The surface this antibody Fv covers on HlyU, a transcriptional activator from Alphaproteobacteria, takes in a helix, the loop leading into it and parts of the neighboring strands and loops. Acidic side chains sit there among aromatic and aliphatic ones.

Target sequence: MAGFFSNLFGGGNKDGRPAPAETVEYNGYHITPEPLADGGQFRIAALIECDVGGERKSHQLIRADVLSDYDAAVEASLSKARQAIDQQGTALFD

Starting design: VH: QVQLVQSGAEVKKPGASVKVSCKASGYPFTNLKINWVRQAPRQGLEWMGMIYANKGDTRYAQKFKDRVTMTRDTSTSTVYMELSSLRSEDTAVYYCARHRLTSSGKLAGYWGQGTLVTVSS VL: DIVMTQTPLSLSVTPGQPASISCRSSESLVDSDGLTLLYWYLHKPGQPPQLLIYLVSKRASGVPDRFSGSGSGTDFTLKISRVEAEDVGVYYCMQSVQNPHTFGGGTKVEIK

Modelled complex:
């Protein structure tokens, strides 16, 4: 998990090249909140990743919920992703 | 690291226009929401508007709506704020700013270094 | 426009002592989703402004826990439990519930 996090930031890349999207580690999962702009609102969305059986698995969480404030949408996307992980674990990748 | 780098100071005459650039380095352009805020001498902070660089959607404060245009160039990860019909009261430091989630799960605020625009006759 | 009123206009604080800044809005800052869109910024001399608190009470990344935000509706408070020399600058509250977003007039914090 630590190596995944380091690679996500470009593995020591400090020379101004684009960094990957910010990712938060949660219980061995990596969450990248990515609210989707929709008509002046932001749809709750996040990418959830984890190593399962030696393979990197991913799940794109997209909710029907929208929020008018971007910062709130980021917070909600992270919260919903953590909730999904707590409820489903690796079943998210089935 | 994420940085916002703005274009240099400008001196303008009344009636002219100014275009300030703000280059975002170190992250994907798809998450770029940029606010423009200015501070006139001995004044507080004033929000001018914002641009969501993904689709180019903008929102302007009504005070500036007829004079401000915000645009982006996705190939250079740069946003622009253009203010036309300049007046002496437009003399200010102009900032671009955004919030971004960090690996700690908390937001961080990133601000450009500021661009002084001086409008004098 | 939503008017944001800060008090006091300035504070002179002995290092190590607490400080409290009030921000009052002319209208509720609760949006249609039930969220309260209130922010605090610090503008230190010679630097651009920096985010301290978002959504009333959430500390931004890297902000020490001596800073805390509270409040609801139209009344908000920023507290510094123990003021340090690096805390000098002008503090602004800001709302983003309505266009235009508006800032308070600022509270200057100085070391006595």
């Amino acid at each position: 998990m630590a190596g995944f996090f380091s690679n996500l930031f470009g593995g020591g890349n400090k020379d101004g090249r684009p960094a990957p999207a910010e990712t938060v580690e949660y219980n061995g999962y990596h969450i990248t909140p990515e609210p989707l702009a929709d008509g002046g609102q932001f749809r709750i969305a996040a990418l959830i990743e984890c190593d399962v059986g030696g393979e990197r698995k991913s799940h794109q969480l997209i909710r029907a919920d929208v929020l008018s404030d971007y910062d709130a949408a980021v917070e909600a996307s992270l919260s919903k992703a953590r909730q999904a992980i707590d409820q489903q674990g690796t079943a998210l990748f089935d | 690291q994420v940085q916002l780098v703005q274009s240099g100071a400008e001196v303008k005459k009344p009636g002219a226009s100014v275009k300030v650039s703000c280059k975002a380095s170190g992250y994907p352009f798809t998450n770029l929401k940029i606010n423009w805020v200015r501070q006139a001498p001995r004044q507080g902070l004033e929000w001018m508007g914002m641009i969501y660089a993904n689709k180019g959607d903008t929102r302007y404060a009504q005070k500036f709506k007829d004079r401000v245009t915000m645009t982006r160039d996705t190939s250079t990860s740069t946003v622009y704020m253009e203010l036309s019909s300049l007046r002496s009261e437009d003399t200010a430091v102009y900032y671009c700013a955004r919030h971004r989630l960090t690996s700690s799960g908390k937001l961080a605020g990133y601000w450009g270094q500021g661009t002084l625009v001086t409008v004098s006759s | 426009d939503i008017v944001m009123t800060q008090t006091p206009l300035s504070l002179s604080v002995t290092p190590g002592q607490p400080a409290s800044i009030s921000c009052r809005s002319s209208e509720s800052l609760v949006d249609s989703d039930g969220l309260t869109l209130l922010y605090w910024y610090l503008h230190k001399p010679g630097q651009p402004p920096q985010l301290l608190i978002y959504l009333v009470s959430k500390r931004a990344s890297g902000v020490p826990d001596r800073f805390s935000g509270s409040g609801s509706g139209t009344d908000f408070t920023l507290k510094i439990s123990r003021v340090e020399a690096e805390d000098v600058g002008v503090y602004y509250c800001m709302q983003s519930v309505q266009n235009p977003h508006t800032f308070g007039g600022g509270t200057k914090v100085e070391i006595k």

All structures and binding effects here are computed by a model, not measured. Antibody residues carry H: for the heavy chain or L: for the light chain, and target residues have no prefix. Numbering runs sequentially along each chain. Each candidate is built on the running best, initially the starting design, and its swaps carry forward only if it ranks higher.

Per the model, L:Y39F probably lowers affinity for the target. In CDR-L1, L:Tyr39 rests against Asp71 on the helix and hydrogen bonds to it. Phenylalanine keeps the ring but lacks the hydroxyl, so losing that bond is the likely cost, though the variant cannot be placed reliably on the target.

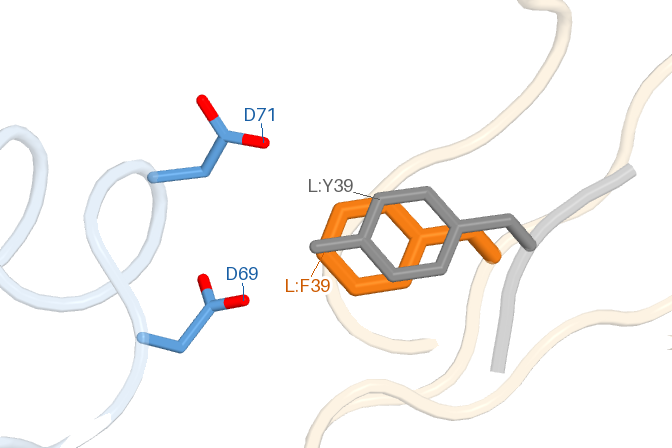
L:Y39F beside Asp69 and Asp71, with the old side chain gray, the new one orange and target residues blue. Throughout, dashed lines are the polar contacts of just the one model drawn; only those that persist from model to model count as bonds in the text.

The H:P28F candidate is predicted to bind about as well as the running best. This CDR-H1 proline only grazes Ala19 and Ala21, and in a shifted pose the phenylalanine only grazes Asn7. Neither seems close enough to contribute much.

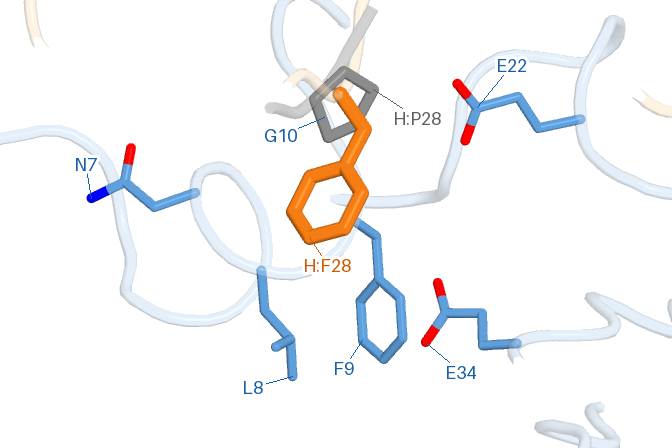
H:P28F near Asn7, Phe9 and Glu22, with the old binder laid onto the new pose.

The computed effect of H:R98F with H:S103Y is strongly detrimental. Within CDR-H3, H:Arg98 has no steady target contact in the starting design, while H:Ser103 lies against Phe9. Two new aromatic rings may disturb the loop, but there is no trustworthy pose to inspect, and neither swap can be singled out.

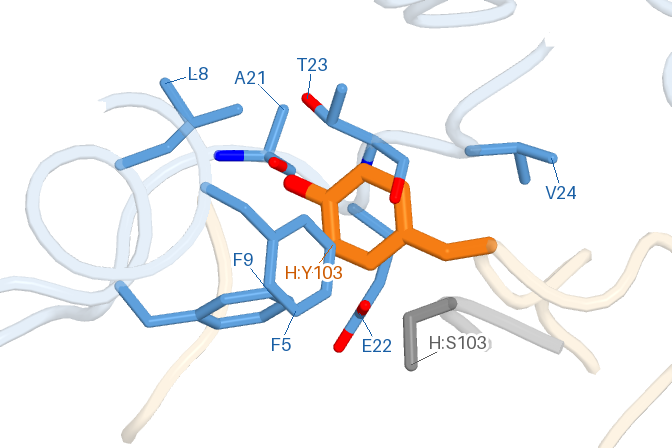
H:S103Y overlaid on the earlier pose, near Phe9, Glu22 and Val24.

With H:Y52F, predicted binding holds roughly steady. Either ring at this CDR-H2 position packs against Phe42, suggesting that the hydroxyl is dispensable here. The pose shifts and L:Tyr54 loses its hydrogen bond and packing with Glu75, at no evident net cost.

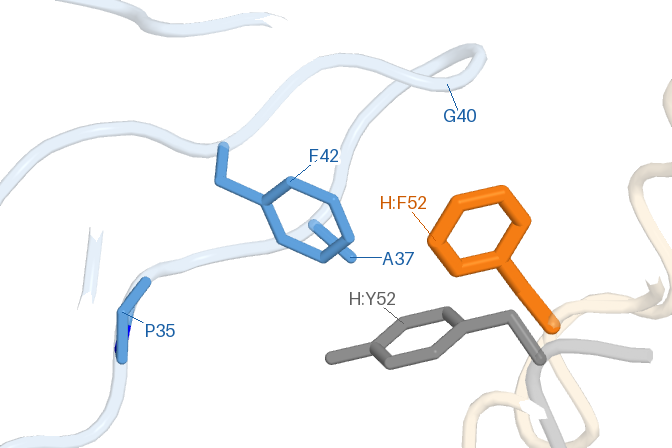
H:Y52F with Pro35, Ala37, Gly40 and Phe42.

For L:K58H, the model expects binding to fall. L:Lys58 in CDR-L2 lies along Glu75 and forms a salt bridge with it. Histidine is shorter and mostly uncharged at neutral pH, so it probably cannot maintain that pairing, although the variant's pose is uncertain.

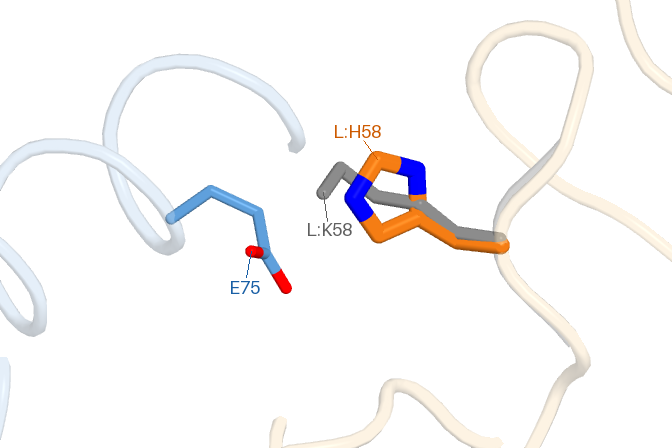
L:K58H overlaid on the earlier pose, beside Glu75.

Together, H:L107F and L:Y54K probably lower affinity sharply, according to the model. H:Leu107 in CDR-H3 packs against Asp71, and the framework residue L:Tyr54 touches and hydrogen bonds to Glu75. A lysine near a glutamate sounds attractive, but no dependable complex emerges, and either swap could be responsible.

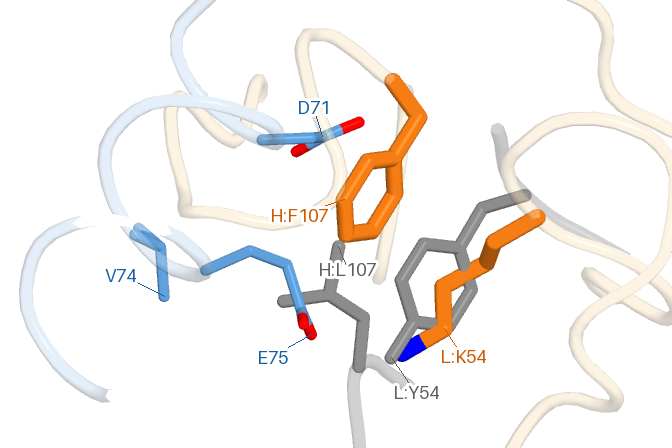
H:L107F and L:Y54K overlaid on the earlier pose, with Asp71, Val74 and Glu75.

Set against the running best, the L:Y39N candidate is predicted to bind more weakly. Asparagine can donate a hydrogen bond, but it probably falls short of Asp71, and the model settles on no clear pose. Taken with the phenylalanine result, this suggests the position needs both tyrosine's reach and its polar tip.

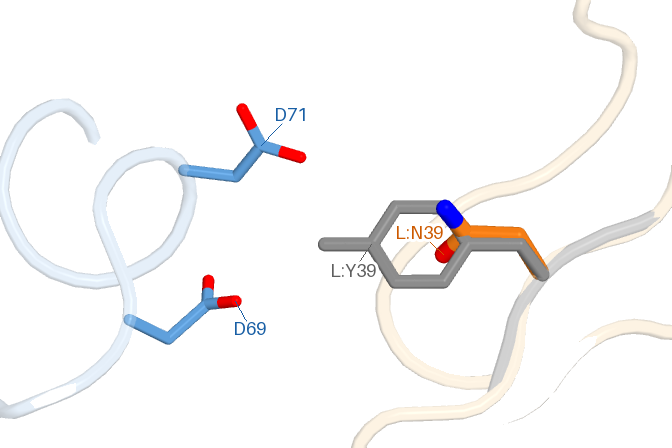
L:Y39N overlaid on the earlier pose, beside Asp69 and Asp71.

The modelled effect of H:K55M plus H:G105W is very unfavorable. H:Lys55 in CDR-H2 just brushes Ala37, and H:Gly105 in CDR-H3 skims Val24, Glu75 and Leu78. Tryptophan may not fit where glycine does, but the new contacts are unresolved and the methionine could share the blame.

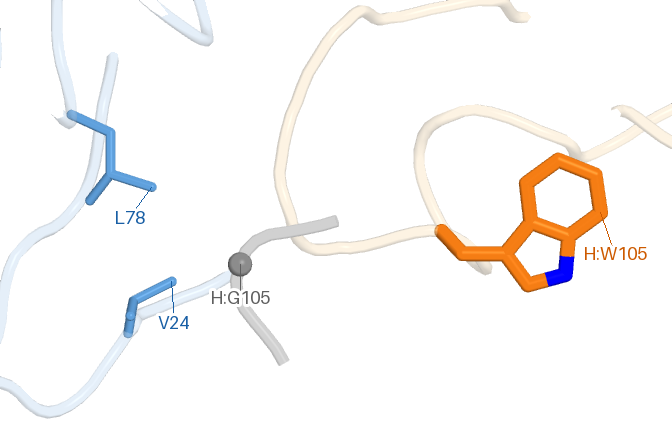
H:G105W overlaid on the earlier pose, near Val24 and Leu78.

With L:L35Y, binding rises, per the model. Leucine at this CDR-L1 position contacts Leu67 and Ala72. Tyrosine keeps both and extends along the helix to Glu75 and Ala76. As the pose shifts, L:Leu55 gains contact with Glu75, while hydrogen bonds disappear from L:Asp31 to Ser68, L:Asp33 to the Ser68 backbone and L:Tyr54 to Glu75. The broader packing apparently outweighs those losses, and this candidate becomes the running best.

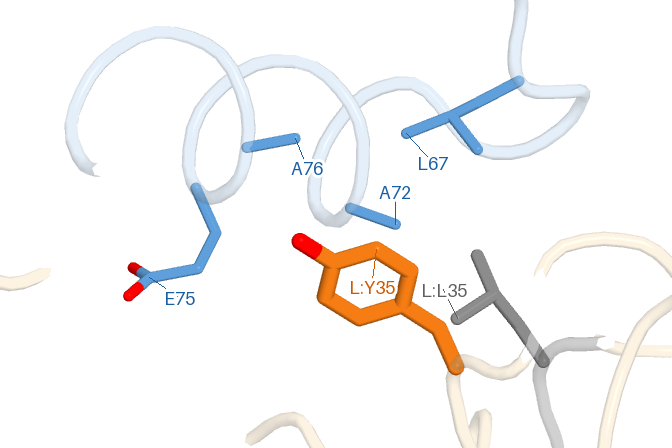
L:L35Y with Leu67, Ala72, Glu75 and Ala76.

For L:S96T, the model expects binding to stay about level. Serine and threonine both offer a hydroxyl, and both hydrogen bond from CDR-L3 to Asp69. A shifted pose adds a bond from the H:Asn31 backbone to Tyr70 and packing between L:Leu55 and Ala72, without clear benefit, so serine stays.

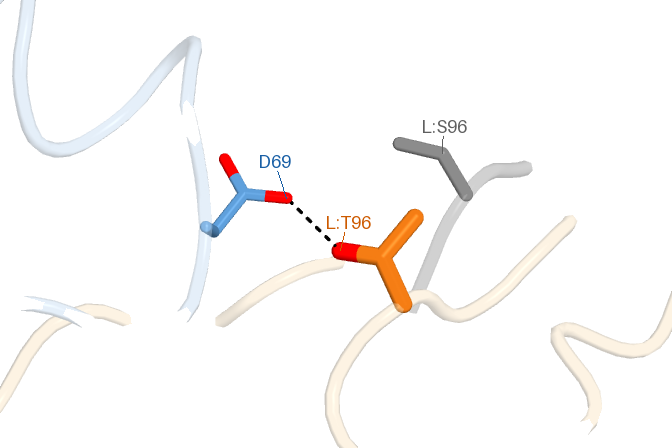
L:S96T beside Asp69.

Per the model, L:D33L probably boosts affinity by a wide margin. The CDR-L1 aspartate sits against Leu67, whereas leucine packs against both Leu67 and Asp65. This plausibly gives Leu67 a nonpolar partner and removes a negative charge from beside an acidic loop. The pose also adjusts, bringing H:Tyr52 onto Ala37 and L:Leu55 onto Ala72. The swap joins L:L35Y in the running best.

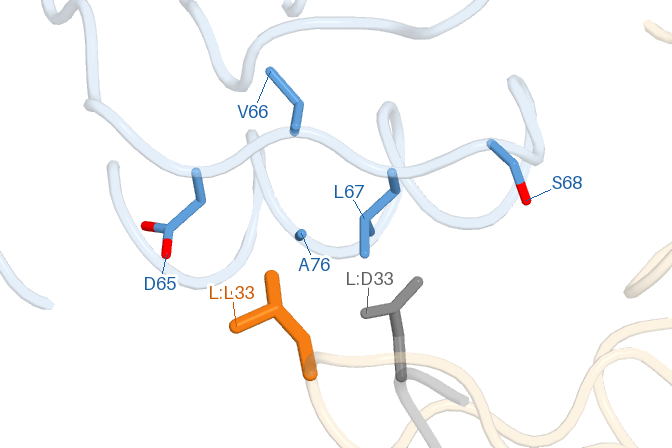
L:D33L with Asp65, Val66, Leu67 and Ser68.

The candidate carrying H:T102G and H:S103P is predicted to bind far more weakly than the running best. The pose moves, yet both positions keep the same glancing contacts, the first with Val24 and the second with Thr23, Val24 and Glu25. Those contacts do not explain the loss. Glycine loosens a backbone and proline constrains it, so the pair may change the shape CDR-H3 prefers.

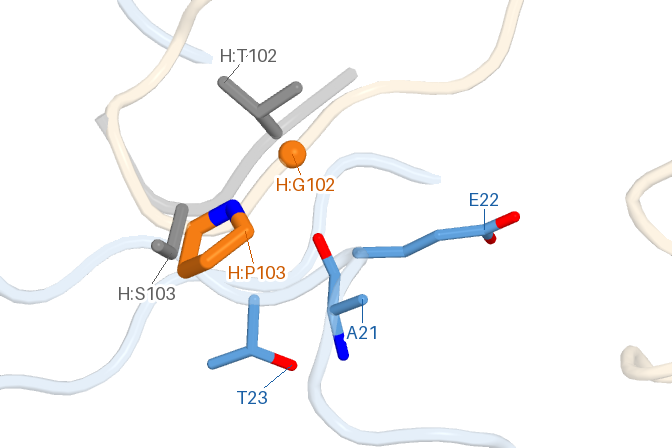
H:T102G and H:S103P near Ala21, Glu22 and Thr23.

The predicted effect of L:D31N is severely detrimental. Aspartate and asparagine are almost the same size, and at this CDR-L1 position each only brushes Leu67 and Ala72. The lost charge may matter, but the contacts do not reveal why.

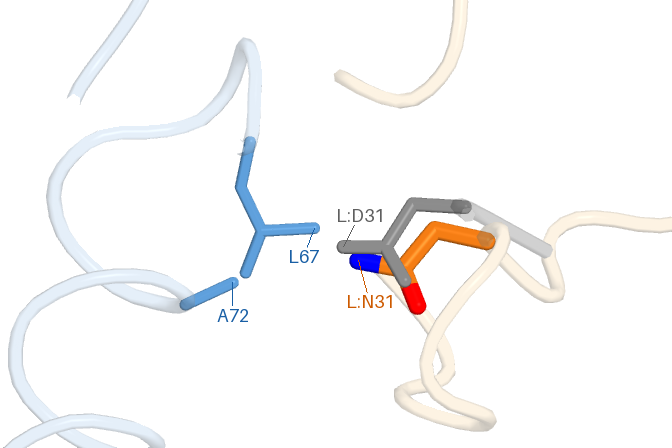
L:D31N near Leu67 and Ala72.

With L:L33K, modelled binding drops steeply. Leucine packs against Asp65 and Leu67, while lysine keeps the Leu67 contact and forms a salt bridge with Asp65. Leucine has now outranked both an acidic and a basic residue here, which suggests that nonpolar packing matters most. A salt bridge may not repay the cost of pulling charged groups away from water.

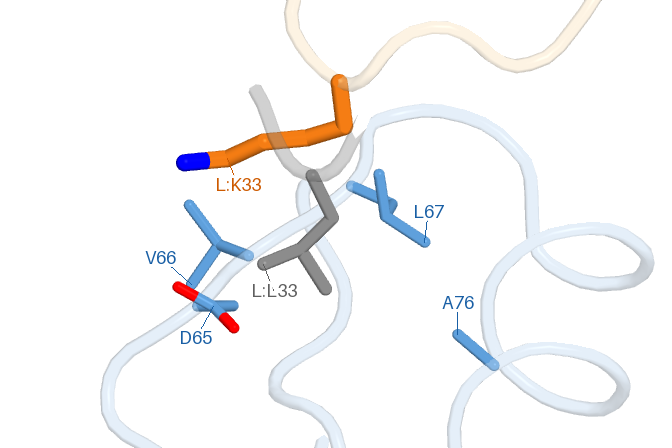
L:L33K with Asp65, Val66, Leu67 and Ala76.

For H:G105D, the model expects binding to fall a long way. The glycine lightly touches Val24 and Leu78, and the aspartate variant yields no convincing pose. As with the earlier tryptophan candidate, there may be too little room for a side chain, or the loop may need glycine's flexibility.

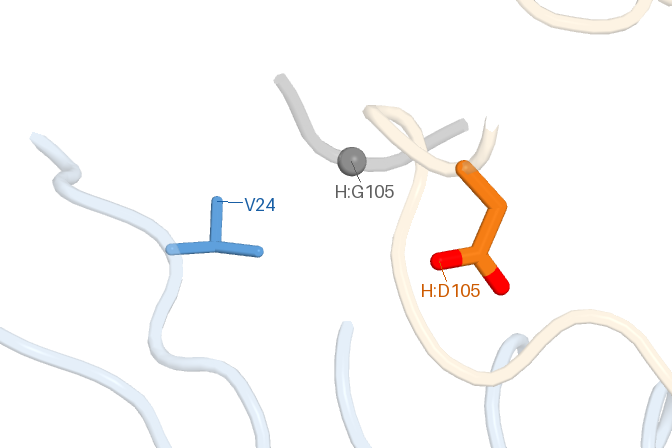
H:G105D overlaid on the earlier pose, near Val24.

According to the model, H:N31R probably leaves affinity much as it is. The CDR-H1 asparagine makes only faint contact with Glu34 and Tyr70, while arginine lies against Glu34 and forms a salt bridge. Pinning down a long, well-hydrated side chain may cancel the gain, and asparagine stays.

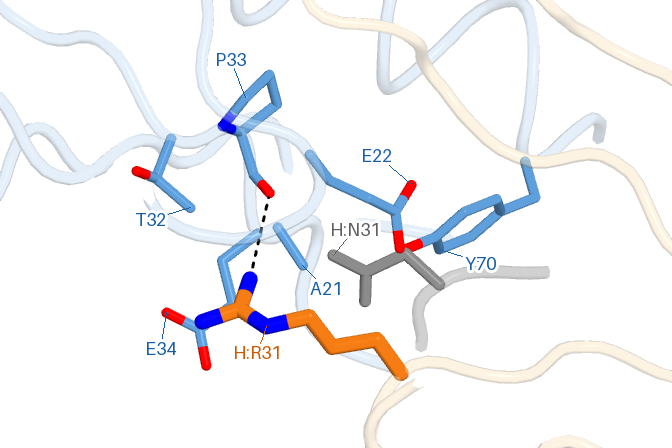
H:N31R with Pro33, Glu34 and Tyr70.

Combining H:K33L and L:L37A gives a candidate predicted to bind tighter than the running best. In CDR-H1, H:Lys33 contacts Tyr70, while leucine meets both Tyr70 and Phe42, a reasonable match for two aromatic rings. In CDR-L1, the smaller L:Ala37 keeps leucine's contact with Asp69. Nearby, L:Tyr39 gains packing against Asp69 and the L:Val97 backbone hydrogen bonds to Ser68, while L:Tyr35 leaves Leu67. Both swaps are kept, though neither can be credited alone.

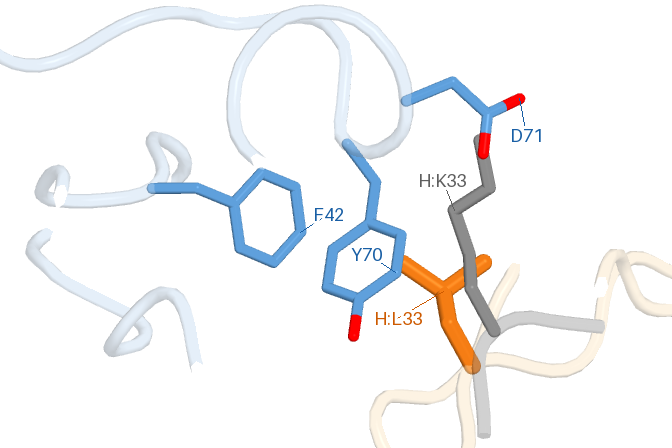
H:K33L with Phe42, Tyr70 and Asp71.

That candidate is the best overall, carrying L:L35Y, L:D33L, H:K33L and L:L37A. Its predicted binding is far better than that of the start, and its interface is modelled with confidence.

Final design: VH: QVQLVQSGAEVKKPGASVKVSCKASGYPFTNLLINWVRQAPRQGLEWMGMIYANKGDTRYAQKFKDRVTMTRDTSTSTVYMELSSLRSEDTAVYYCARHRLTSSGKLAGYWGQGTLVTVSS VL: DIVMTQTPLSLSVTPGQPASISCRSSESLVDSLGYTALYWYLHKPGQPPQLLIYLVSKRASGVPDRFSGSGSGTDFTLKISRVEAEDVGVYYCMQSVQNPHTFGGGTKVEIK

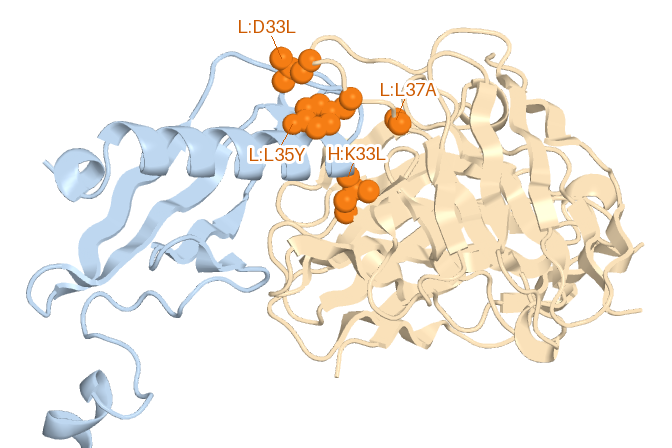
The whole final complex, with the target pale blue, the binder pale orange and side chains that differ from the start as orange spheres.

For this target, the predictions favor specific polar partners for the central acidic residues. That means tyrosine at L:39, bonding to Asp69 and Asp71, and lysine at L:58, paired with Glu75. H:His99 also bonds to Asp71, and either serine or threonine at L:96 serves Asp69.

Around that center, they favor broad packing: tyrosine at L:35 along the helix, leucine at L:33 against Leu67, and leucine at H:33 against Phe42 and Tyr70 in combination with alanine at L:37. Either tyrosine or phenylalanine suits H:52 in the starting design. H:Leu101, never varied, covers Val24, Pro33, Val74 and Leu78.

The predictions argue against placing a charge at L:33, turning L:Asp31 into asparagine, replacing H:Gly105, or making the paired bulky or backbone-altering swaps tried in CDR-H3. Acidic as this surface is, a new salt bridge alone brings no predicted gain at either Asp65 or Glu34. The favored approach is to keep the central polar contacts and extend the packing around them.